Scientist: The target is the regulatory protein RecX from Propionibacteriales.

Target sequence: MRDRTRHELEQALAKKQVPDHAAAEALDRLTEVGLIDDRRFADAWFEAQQRRQRSTRALRHELRTKGVHDELVDQAAAAADDGADLQAAQALVAKRLPSLQRLDHQARYRRLAGQLARRGFGPGVISTVLRDLPRAGDDSPDPDPFAT

Starting binder sequence: MSKVEQAAQELFELGMELAKDPNISDEEIERRINEFLEKVEKEFTLEELEEIGRQASWKGISQMADDEQGQRIVMIGIRVITDFLKMLQKKAAQ

Structure prediction before any mutation:
């Protein structure tokens, strides 16, 4: 209900075969009274999604697919805490590391770096988070810590 | 069902009822909305009243039919419900 952009509602009404002009009139009225507000949606959605171990880059992409205009996506991302990506990446590592304890350091590094990259974290965040992985019992560091 | 959800259902049903009268005046719509507001404003906070309007509006939008006659009825109902929200916003902006 309150978790939808104007574009998502336009798509839902189109699936019910509501003509574009009727859908536009209804959605304009809902916008006029503040029920549809893509800026408010983007800000609230961004904040809620960061707790799910997702990068800012991935969240920006998803907001665009929901039909939020680029300037609102940029504003929501700019309002995010500067450390949010690092915190999300650290949380993912903490969650995954116990299942990787049987691997040597190089294998753990490659697996975690790959998982972080698939979540959209950039190489700077990945290298920072993985810098402190224990090296005990492993003398073969990963020469290529990141996929492109 | 929560008291907010029950009141939202009542507002939605009011909107749909008024939409069935093709000759209804703006004055009668406003009178019926004020009557509903007077009934509920002592039971609910301003935030809850706004939520009642929000839920009723989404009920209206979710009921949009794919035929032209049904769409007109729902569109008039949405106008009634969103006019309720405008009245609340006007009172809050004093």
């Amino acid at each position: 209900m309150r978790d939808r952009t104007r574009h998502e509602l336009e798509q839902a009404l189109a699936k019910k075969q509501v003509p574009d002009h009727a859908a536009a009139e209804a959605l304009d009225r809902l916008t006029e009274v503040g029920l549809i507000d893509d800026r408010r949606f983007a800000d609230a959605w961004f904040e809620a999604q960061q707790r799910r171990q997702r990068s800012t880059r991935a969240l920006r992409h998803e907001l665009r697919t929901k039909g939020v205009h680029d300037e609102l996506v940029d504003q929501a991302a700019a309002a995010a805490d500067d450390g949010a990506d690092l915190q999300a990446a650290q949380a993912l590592v903490a969650k995954r590391l116990p299942s990787l304890q049987r691997l040597d350091h190089q294998a753990r590094y490659r697996r975690l770096a790959g998982q972080l990259a698939r979540r959209g974290f950039g190489p700077g965040v990945i290298s920072t988070v993985l810098r402190d992985l224990p090296r005990a019992g492993d003398d073969s560091p990963d020469p290529d810590p990141f996929a492109t | 069902m929560s008291k907010v959800e029950q009141a939202a259902q009542e507002l939605f049903e009011l909107g749909m009822e008024l939409a069935k009268d093709p000759n209804i005046s703006d004055e009668e719509i406003e009178r019926r909305i004020n009557e509903f507001l007077e009934k509920v404003e002592k039971e609910f906070t301003l935030e809850e009243l706004e939520e009642i309007g929000r839920q009723a509006s989404w009920k209206g939008i979710s009921q949009m039919a794919d035929d032209e006659q049904g769409q007109r009825i729902v569109m008039i109902g949405i106008r009634v419900i969103t006019d309720f929200l405008k009245m609340l916003q006007k009172k809050a902006a004093q």

All structures and binding effects here are model predictions, so experiments could show something different.

What does K86G, in the binder's fourth helix, do?

Colleague: It is predicted to be very harmful. The lysine lies against target E32 and V33 and forms a salt bridge with E32, though it also sits near the like-charged R29. With glycine, the model finds no reliable binding mode. Glycine removes the side chain and tends to loosen helices, and either could contribute.

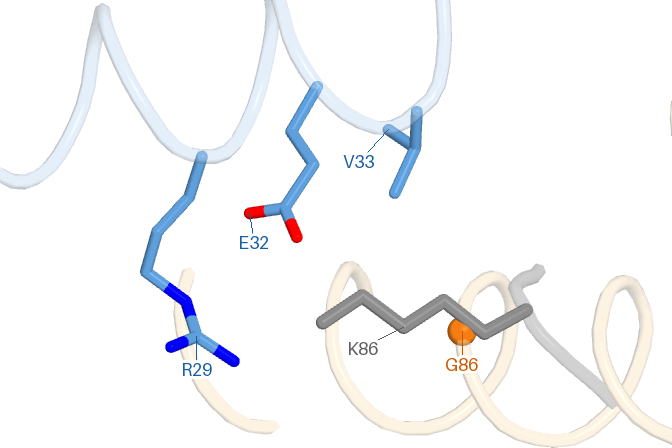
K86G beside target R29, E32 and V33, with the old side chain gray, the new residue orange and target residues blue. These views use one predicted model apiece and draw its polar contacts as dashes; the discussion ignores those that don't recur across predictions.

Scientist: What about A65K in the binder's loop, together with T82V and K86R in helix 4?

Colleague: That candidate ranks lower than the start, and its placement is uncertain. Binder A65 only grazed target V18, whereas T82 rested on target R29 and V33 and hydrogen-bonded to R29. Valine lacks the hydroxyl for that bond, while arginine keeps the charge at 86. That makes T82V a suspect, but the three effects can't be separated.

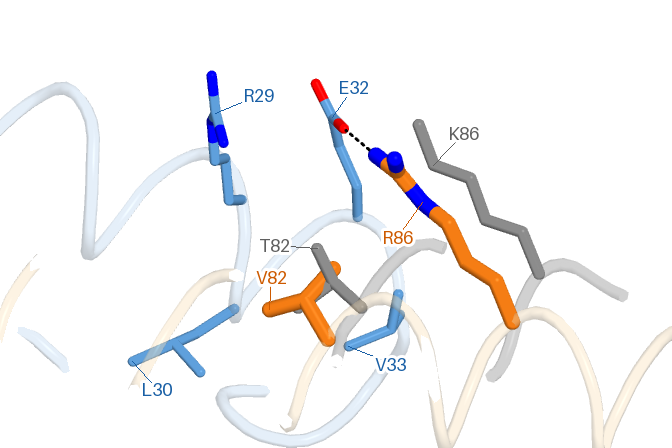
K86R and T82V with target R29, L30, E32 and V33.

Scientist: And R79Y, also in helix 4?

Colleague: It is less likely to bind, by the model. Binder R79 lies along target R29 and shares a backbone hydrogen bond with it, despite their matching charges. Tyrosine would remove that repulsion, yet no dependable complex emerges.

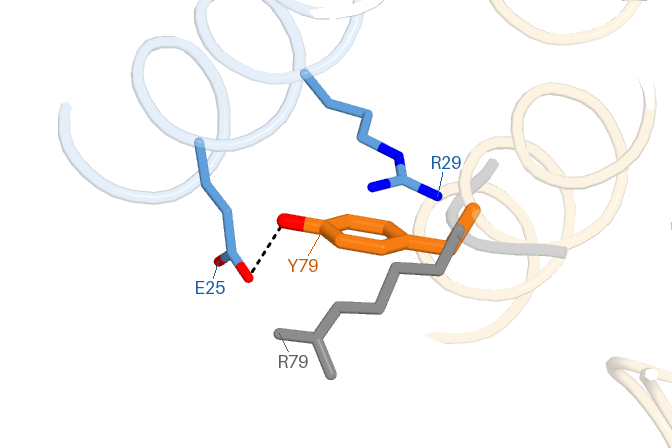
R79Y near target E25 and R29.

Scientist: How does R79L compare with the start?

Colleague: It ranks far lower, again without a settled pose. Since both an aromatic and an aliphatic replacement lose ground, arginine's long, flexible, polar side chain may suit this spot despite its charge.

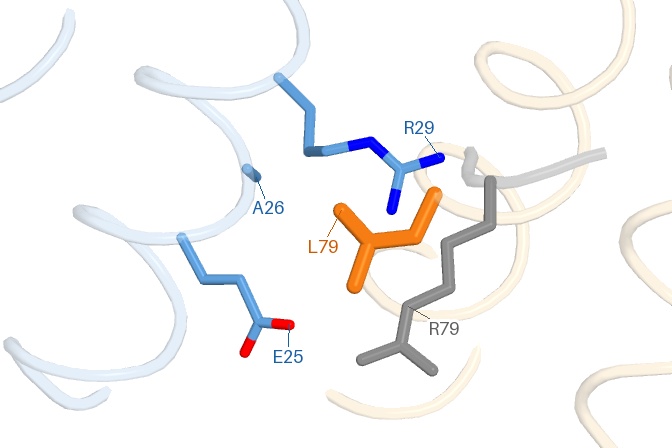
R79L with target E25, A26 and R29.

Scientist: What happens with W58L, in helix 3?

Colleague: It is predicted to be deleterious. The tryptophan covers target L9 and L30, and the leucine variant can't be placed with confidence. Leucine is hydrophobic too, so this patch may need the breadth of an aromatic ring.

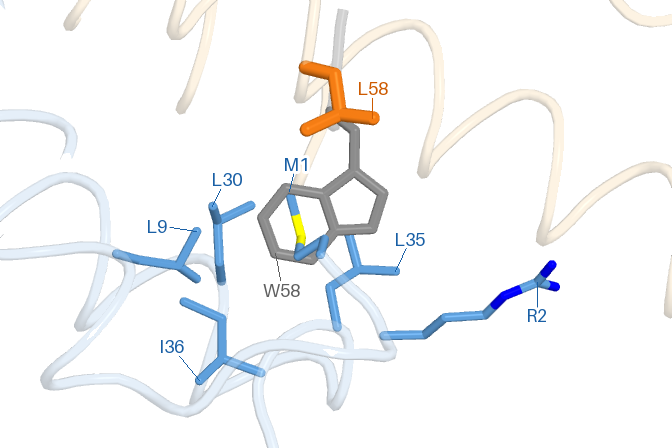
W58L among target residues including L9, L30, L35 and I36.

Scientist: And L85V, in helix 4?

Colleague: It is predicted to be helpful and becomes the current lead. Valine touches target V33 and L35, just as leucine did. Elsewhere, binder S57 gains contact with target L30, and binder W58 with target I36, while binder R54, Q71 and K86 lose their packing against target L35, P19 and E32, respectively. The shorter side chain may let the helices settle differently.

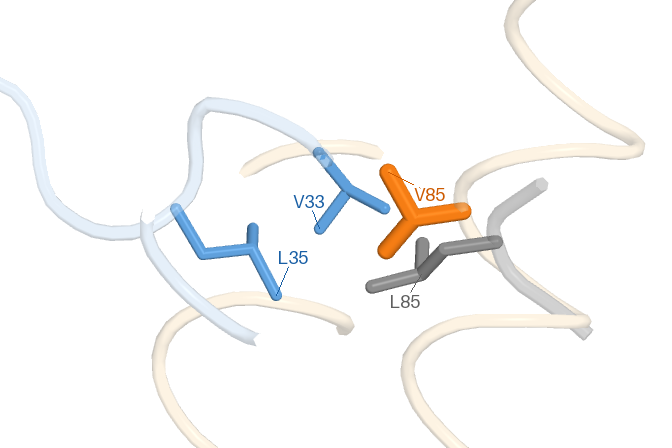
L85V next to target V33 and L35.

Scientist: With V85 in place, what does K86P do?

Colleague: The candidate is much less likely to bind, by the model. In the current lead, the lysine rests against target V33, and with proline there is no trustworthy pose. Proline disrupts a helix's backbone hydrogen bonding, so this result and the glycine one suggest that the helix must stay intact here.

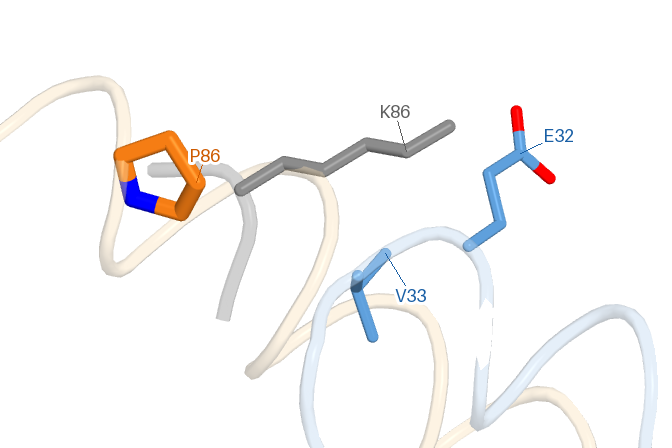
K86P laid onto the earlier design's pose, with target E32 and V33.

Scientist: What about E50D and R54F in helix 3, plus M75E in helix 4?

Colleague: Together they are predicted to be strongly deleterious, leaving the binding mode unresolved. Binder E50 only brushed target L35, but R54 formed a salt bridge with target D3, which phenylalanine can't do. Binder M75 lay against target E25 and A26, where a glutamate could be repelled by E25. No single substitution can be blamed.

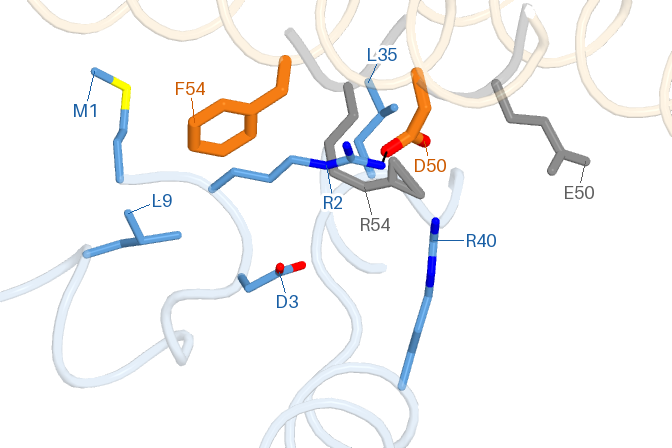
R54F and E50D with target residues including D3, L35 and R40.

Scientist: And R54V alone?

Colleague: It ranks lower than the current lead. Valine touches target R2 and escapes the like charge of target R40, but gives up the D3 salt bridge. Binder W58 also loses target I36, while binder Q71 regains target P19. The lost charge pair plausibly outweighs the gains.

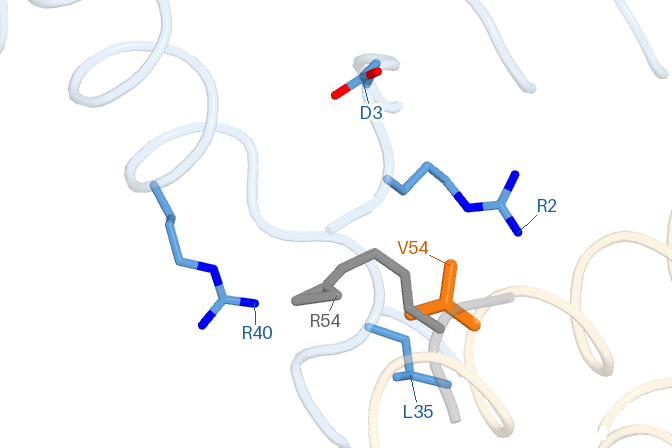
R54V with target R2, D3, L35 and R40.

Scientist: How does Q71Y, early in helix 4, fare?

Colleague: It is predicted to be harmful. Glutamine contacts target A22, and tyrosine keeps that contact while adding target P19. The contacts don't explain the drop.

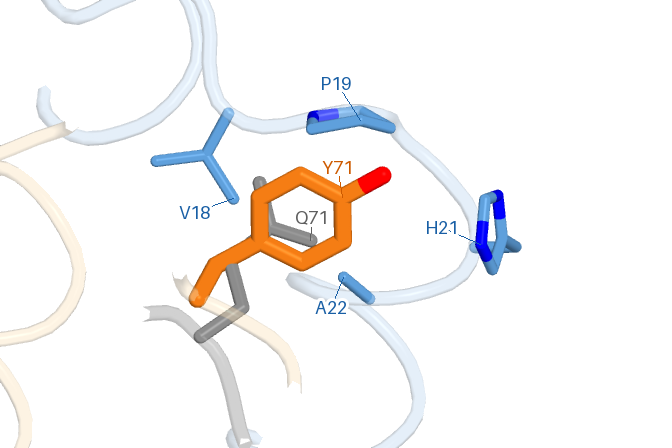
Q71Y beside target V18, P19, H21 and A22.

Scientist: What of K59R, M64R and M75A, spanning helix 3, the loop and helix 4?

Colleague: That candidate ranks far lower and has no convincing placement. Binder K59 hardly reached target M1, but M64 lay on target L13 and V18, and M75 on target E25 and A26. Putting a charge against a hydrophobic patch while trimming the other methionine could be costly, though neither change is isolated.

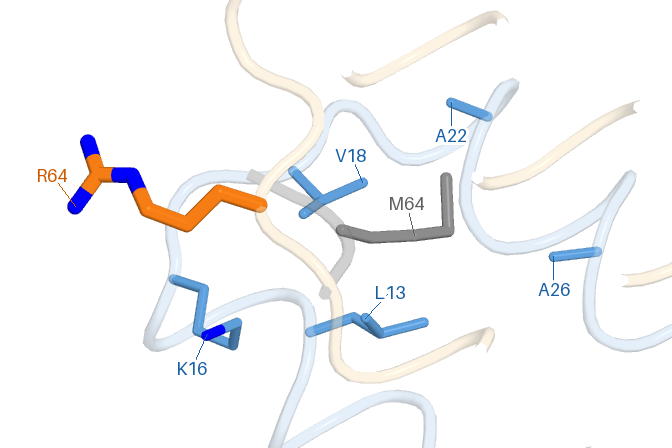
M64R laid onto the earlier design's pose, with target residues including L13, K16 and V18.

Scientist: And L88R, late in helix 4?

Colleague: It is predicted to be beneficial, so it joins V85 in the current lead. Neither leucine nor arginine keeps a steady contact with the target, so the effect is presumably indirect. Binder E50 now meets target L35, and binder R54 hydrogen-bonds to the backbone of target G34. However, binder E51 approaches the like-charged target D3, binder S57 and I61 lose target L30, and binder W58 loses target I36. These mixed shifts offer no clear explanation.

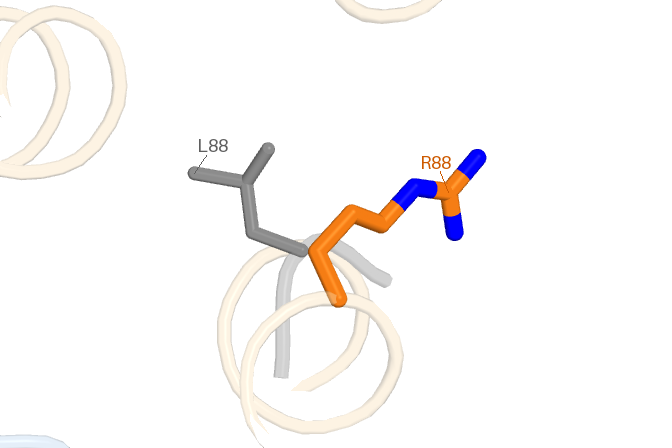
L88R with the old binder laid onto the new pose and no target residue close enough to draw.

Scientist: What does S57T do in helix 3?

Colleague: It is predicted to be neutral and isn't kept. Serine only skims target L30, while threonine, with its extra methyl group, packs against it. Binder R54 loses a hydrogen bond to the backbone of target L35, which may offset that gain.

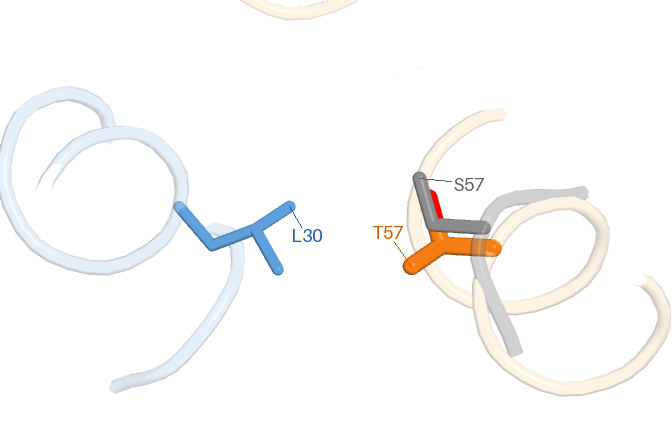
S57T beside target L30.

Scientist: How about Q71K, I78M and K86D, all in helix 4?

Colleague: They rank about level with the current lead, which stays. Lysine at 71 preserves glutamine's hydrogen bond to the target K16 backbone and its contact with target V18. Methionine at 78 largely loses isoleucine's packing against target A26 and L30. Aspartate at 86 still touches target V33 but loses the E32 salt bridge. The bridge from binder D83 to target R29 also goes, while binder E51 gains one with target R40 and binder M75 reaches target A22. Compensation is possible, but the E32 bridge looks dispensable, which fits a backbone explanation for glycine and proline at 86.

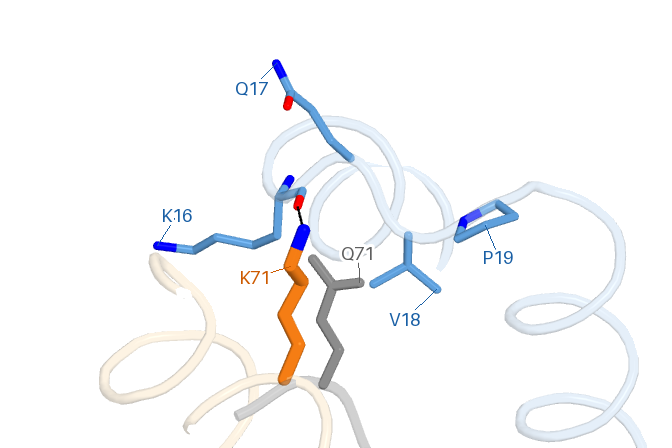
Q71K with target K16, Q17, V18 and P19.

Scientist: And K59Y and I61A in helix 3, with A65S in the loop?

Colleague: That set is predicted to be very harmful. Tyrosine loses the lysine's contact with target M1. Isoleucine sat against target A12 and L13, whereas alanine scarcely reaches L13. Position 65 trades packing against target K16 for a glancing touch on V18. New contacts from binder S57 and M64 don't make up the difference. Lost hydrophobic bulk at 61 is a plausible cause, but the other substitutions may share the blame.

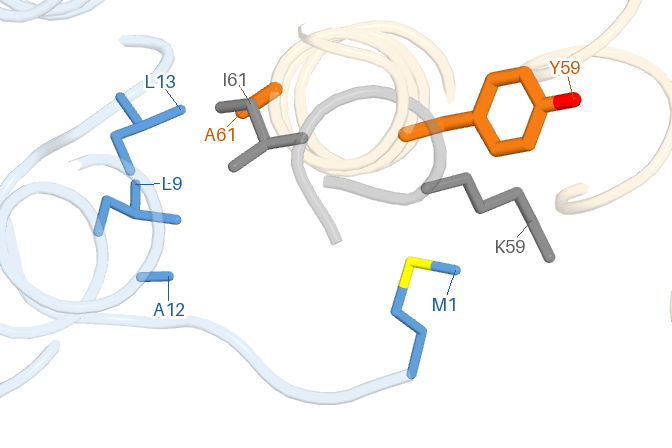
I61A and K59Y with target M1, L9, A12 and L13.

Scientist: What about Q89L, toward the end of helix 4?

Colleague: It is predicted to be harmless, but brings no gain and isn't carried forward. Leucine stays against target V33 while losing glutamine's hydrogen bond to that residue's backbone, so the bond seems optional. The close approach of like charges between binder R79 and target R29 also disappears.

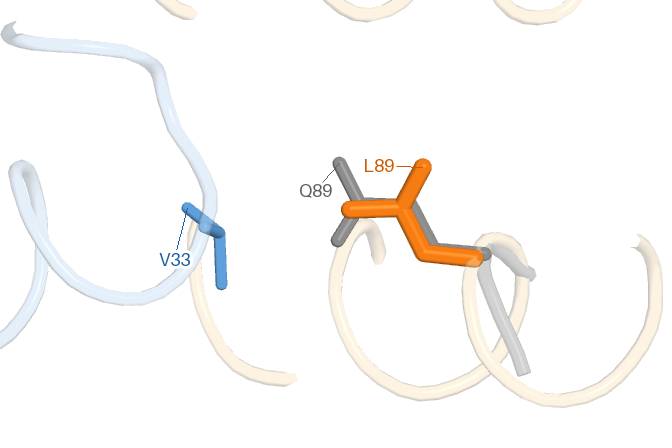
Q89L next to target V33.

Scientist: And E50W, in helix 3?

Colleague: It makes binding much less likely, by the model. Tryptophan contacts target L35 as glutamate did, but binder R54 loses its hydrogen bonds to the backbone of target G34 and L35. The bulky ring may disturb this edge of the interface, even though binder E51 no longer sits near the like charge of target D3.

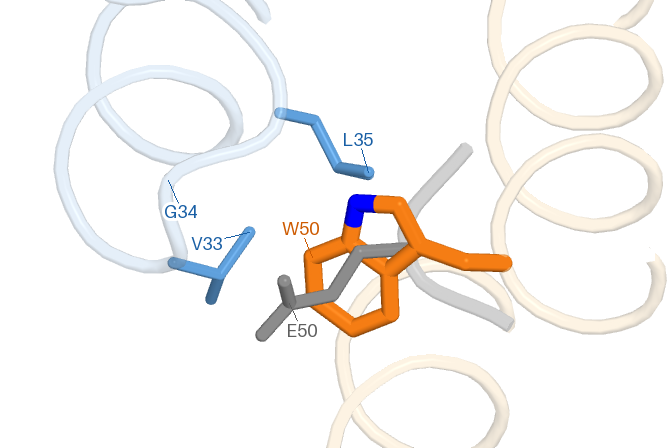
E50W with target V33, G34 and L35.

Scientist: What do W58F and Q63N in helix 3 do, with D66S in the loop?

Colleague: That candidate ranks higher and becomes the current lead. Phenylalanine keeps tryptophan's contacts with target M1, R4 and L9, and exchanges A12 for I36. Unlike leucine, it preserves an aromatic ring. Position 63 goes from no lasting contact to a light touch on target K16, and serine at 66 stays against K16 without aspartate's salt bridge.

Elsewhere, binder R54 regains its bridge to target D3 and loses its bond to target G34. Binder I61 reaches target L9, binder M64 gains a backbone hydrogen bond to target K16, and binder E50 leaves target L35. The credit belongs to the three substitutions as a set.

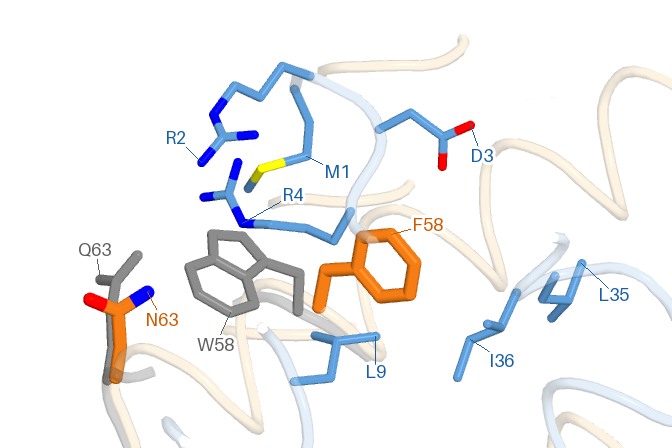
W58F and Q63N with target residues including M1, R4, L9 and I36.

Scientist: Which design is best overall?

Colleague: That one, carrying W58F, Q63N, D66S, L85V and L88R. It ranks far above the start, and its interface is predicted with confidence.

Final binder sequence: MSKVEQAAQELFELGMELAKDPNISDEEIERRINEFLEKVEKEFTLEELEEIGRQASFKGISNMASDEQGQRIVMIGIRVITDFVKMRQKKAAQ

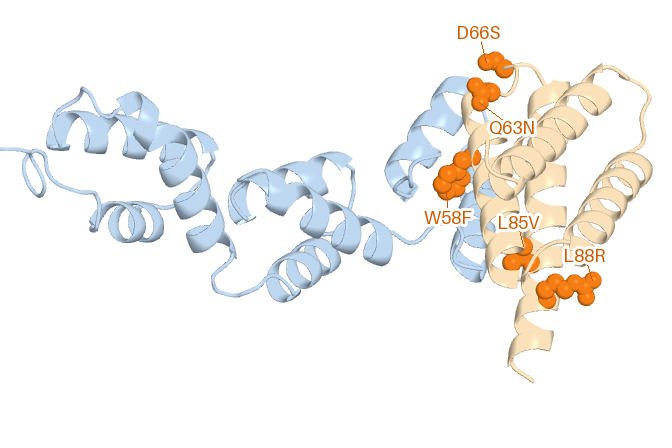
The whole final complex, with the target pale blue, the binder pale orange and side chains that differ from the start as orange spheres.

Scientist: So what does this target want from a binder?

Colleague: The predictions favor a hydrophobic face on two helices, edged with polar contacts. On binder helix 3, that means an aromatic residue at 58 against target M1, R4, L9 and I36, and arginine at 54 to pair with target D3. They probably also favor hydrophobic bulk at binder 61, 64 and 75, though that evidence comes from combined substitutions. Binder M64 and Q71 hydrogen-bond to target K16, and a flexible polar side chain at 71 appears preferable to tyrosine.

Further along helix 4, binder I78, T82 and a compact V85 cover target A26, L30 and V33, while binder R79 and D83 meet target R29. Arginine is favored over leucine at 88, without steady target contact, and positions 57 and 89 tolerate some change.

The predictions argue against glycine or proline at binder 86, leucine or tyrosine at 79, leucine at 58, valine at 54 and tryptophan at 50.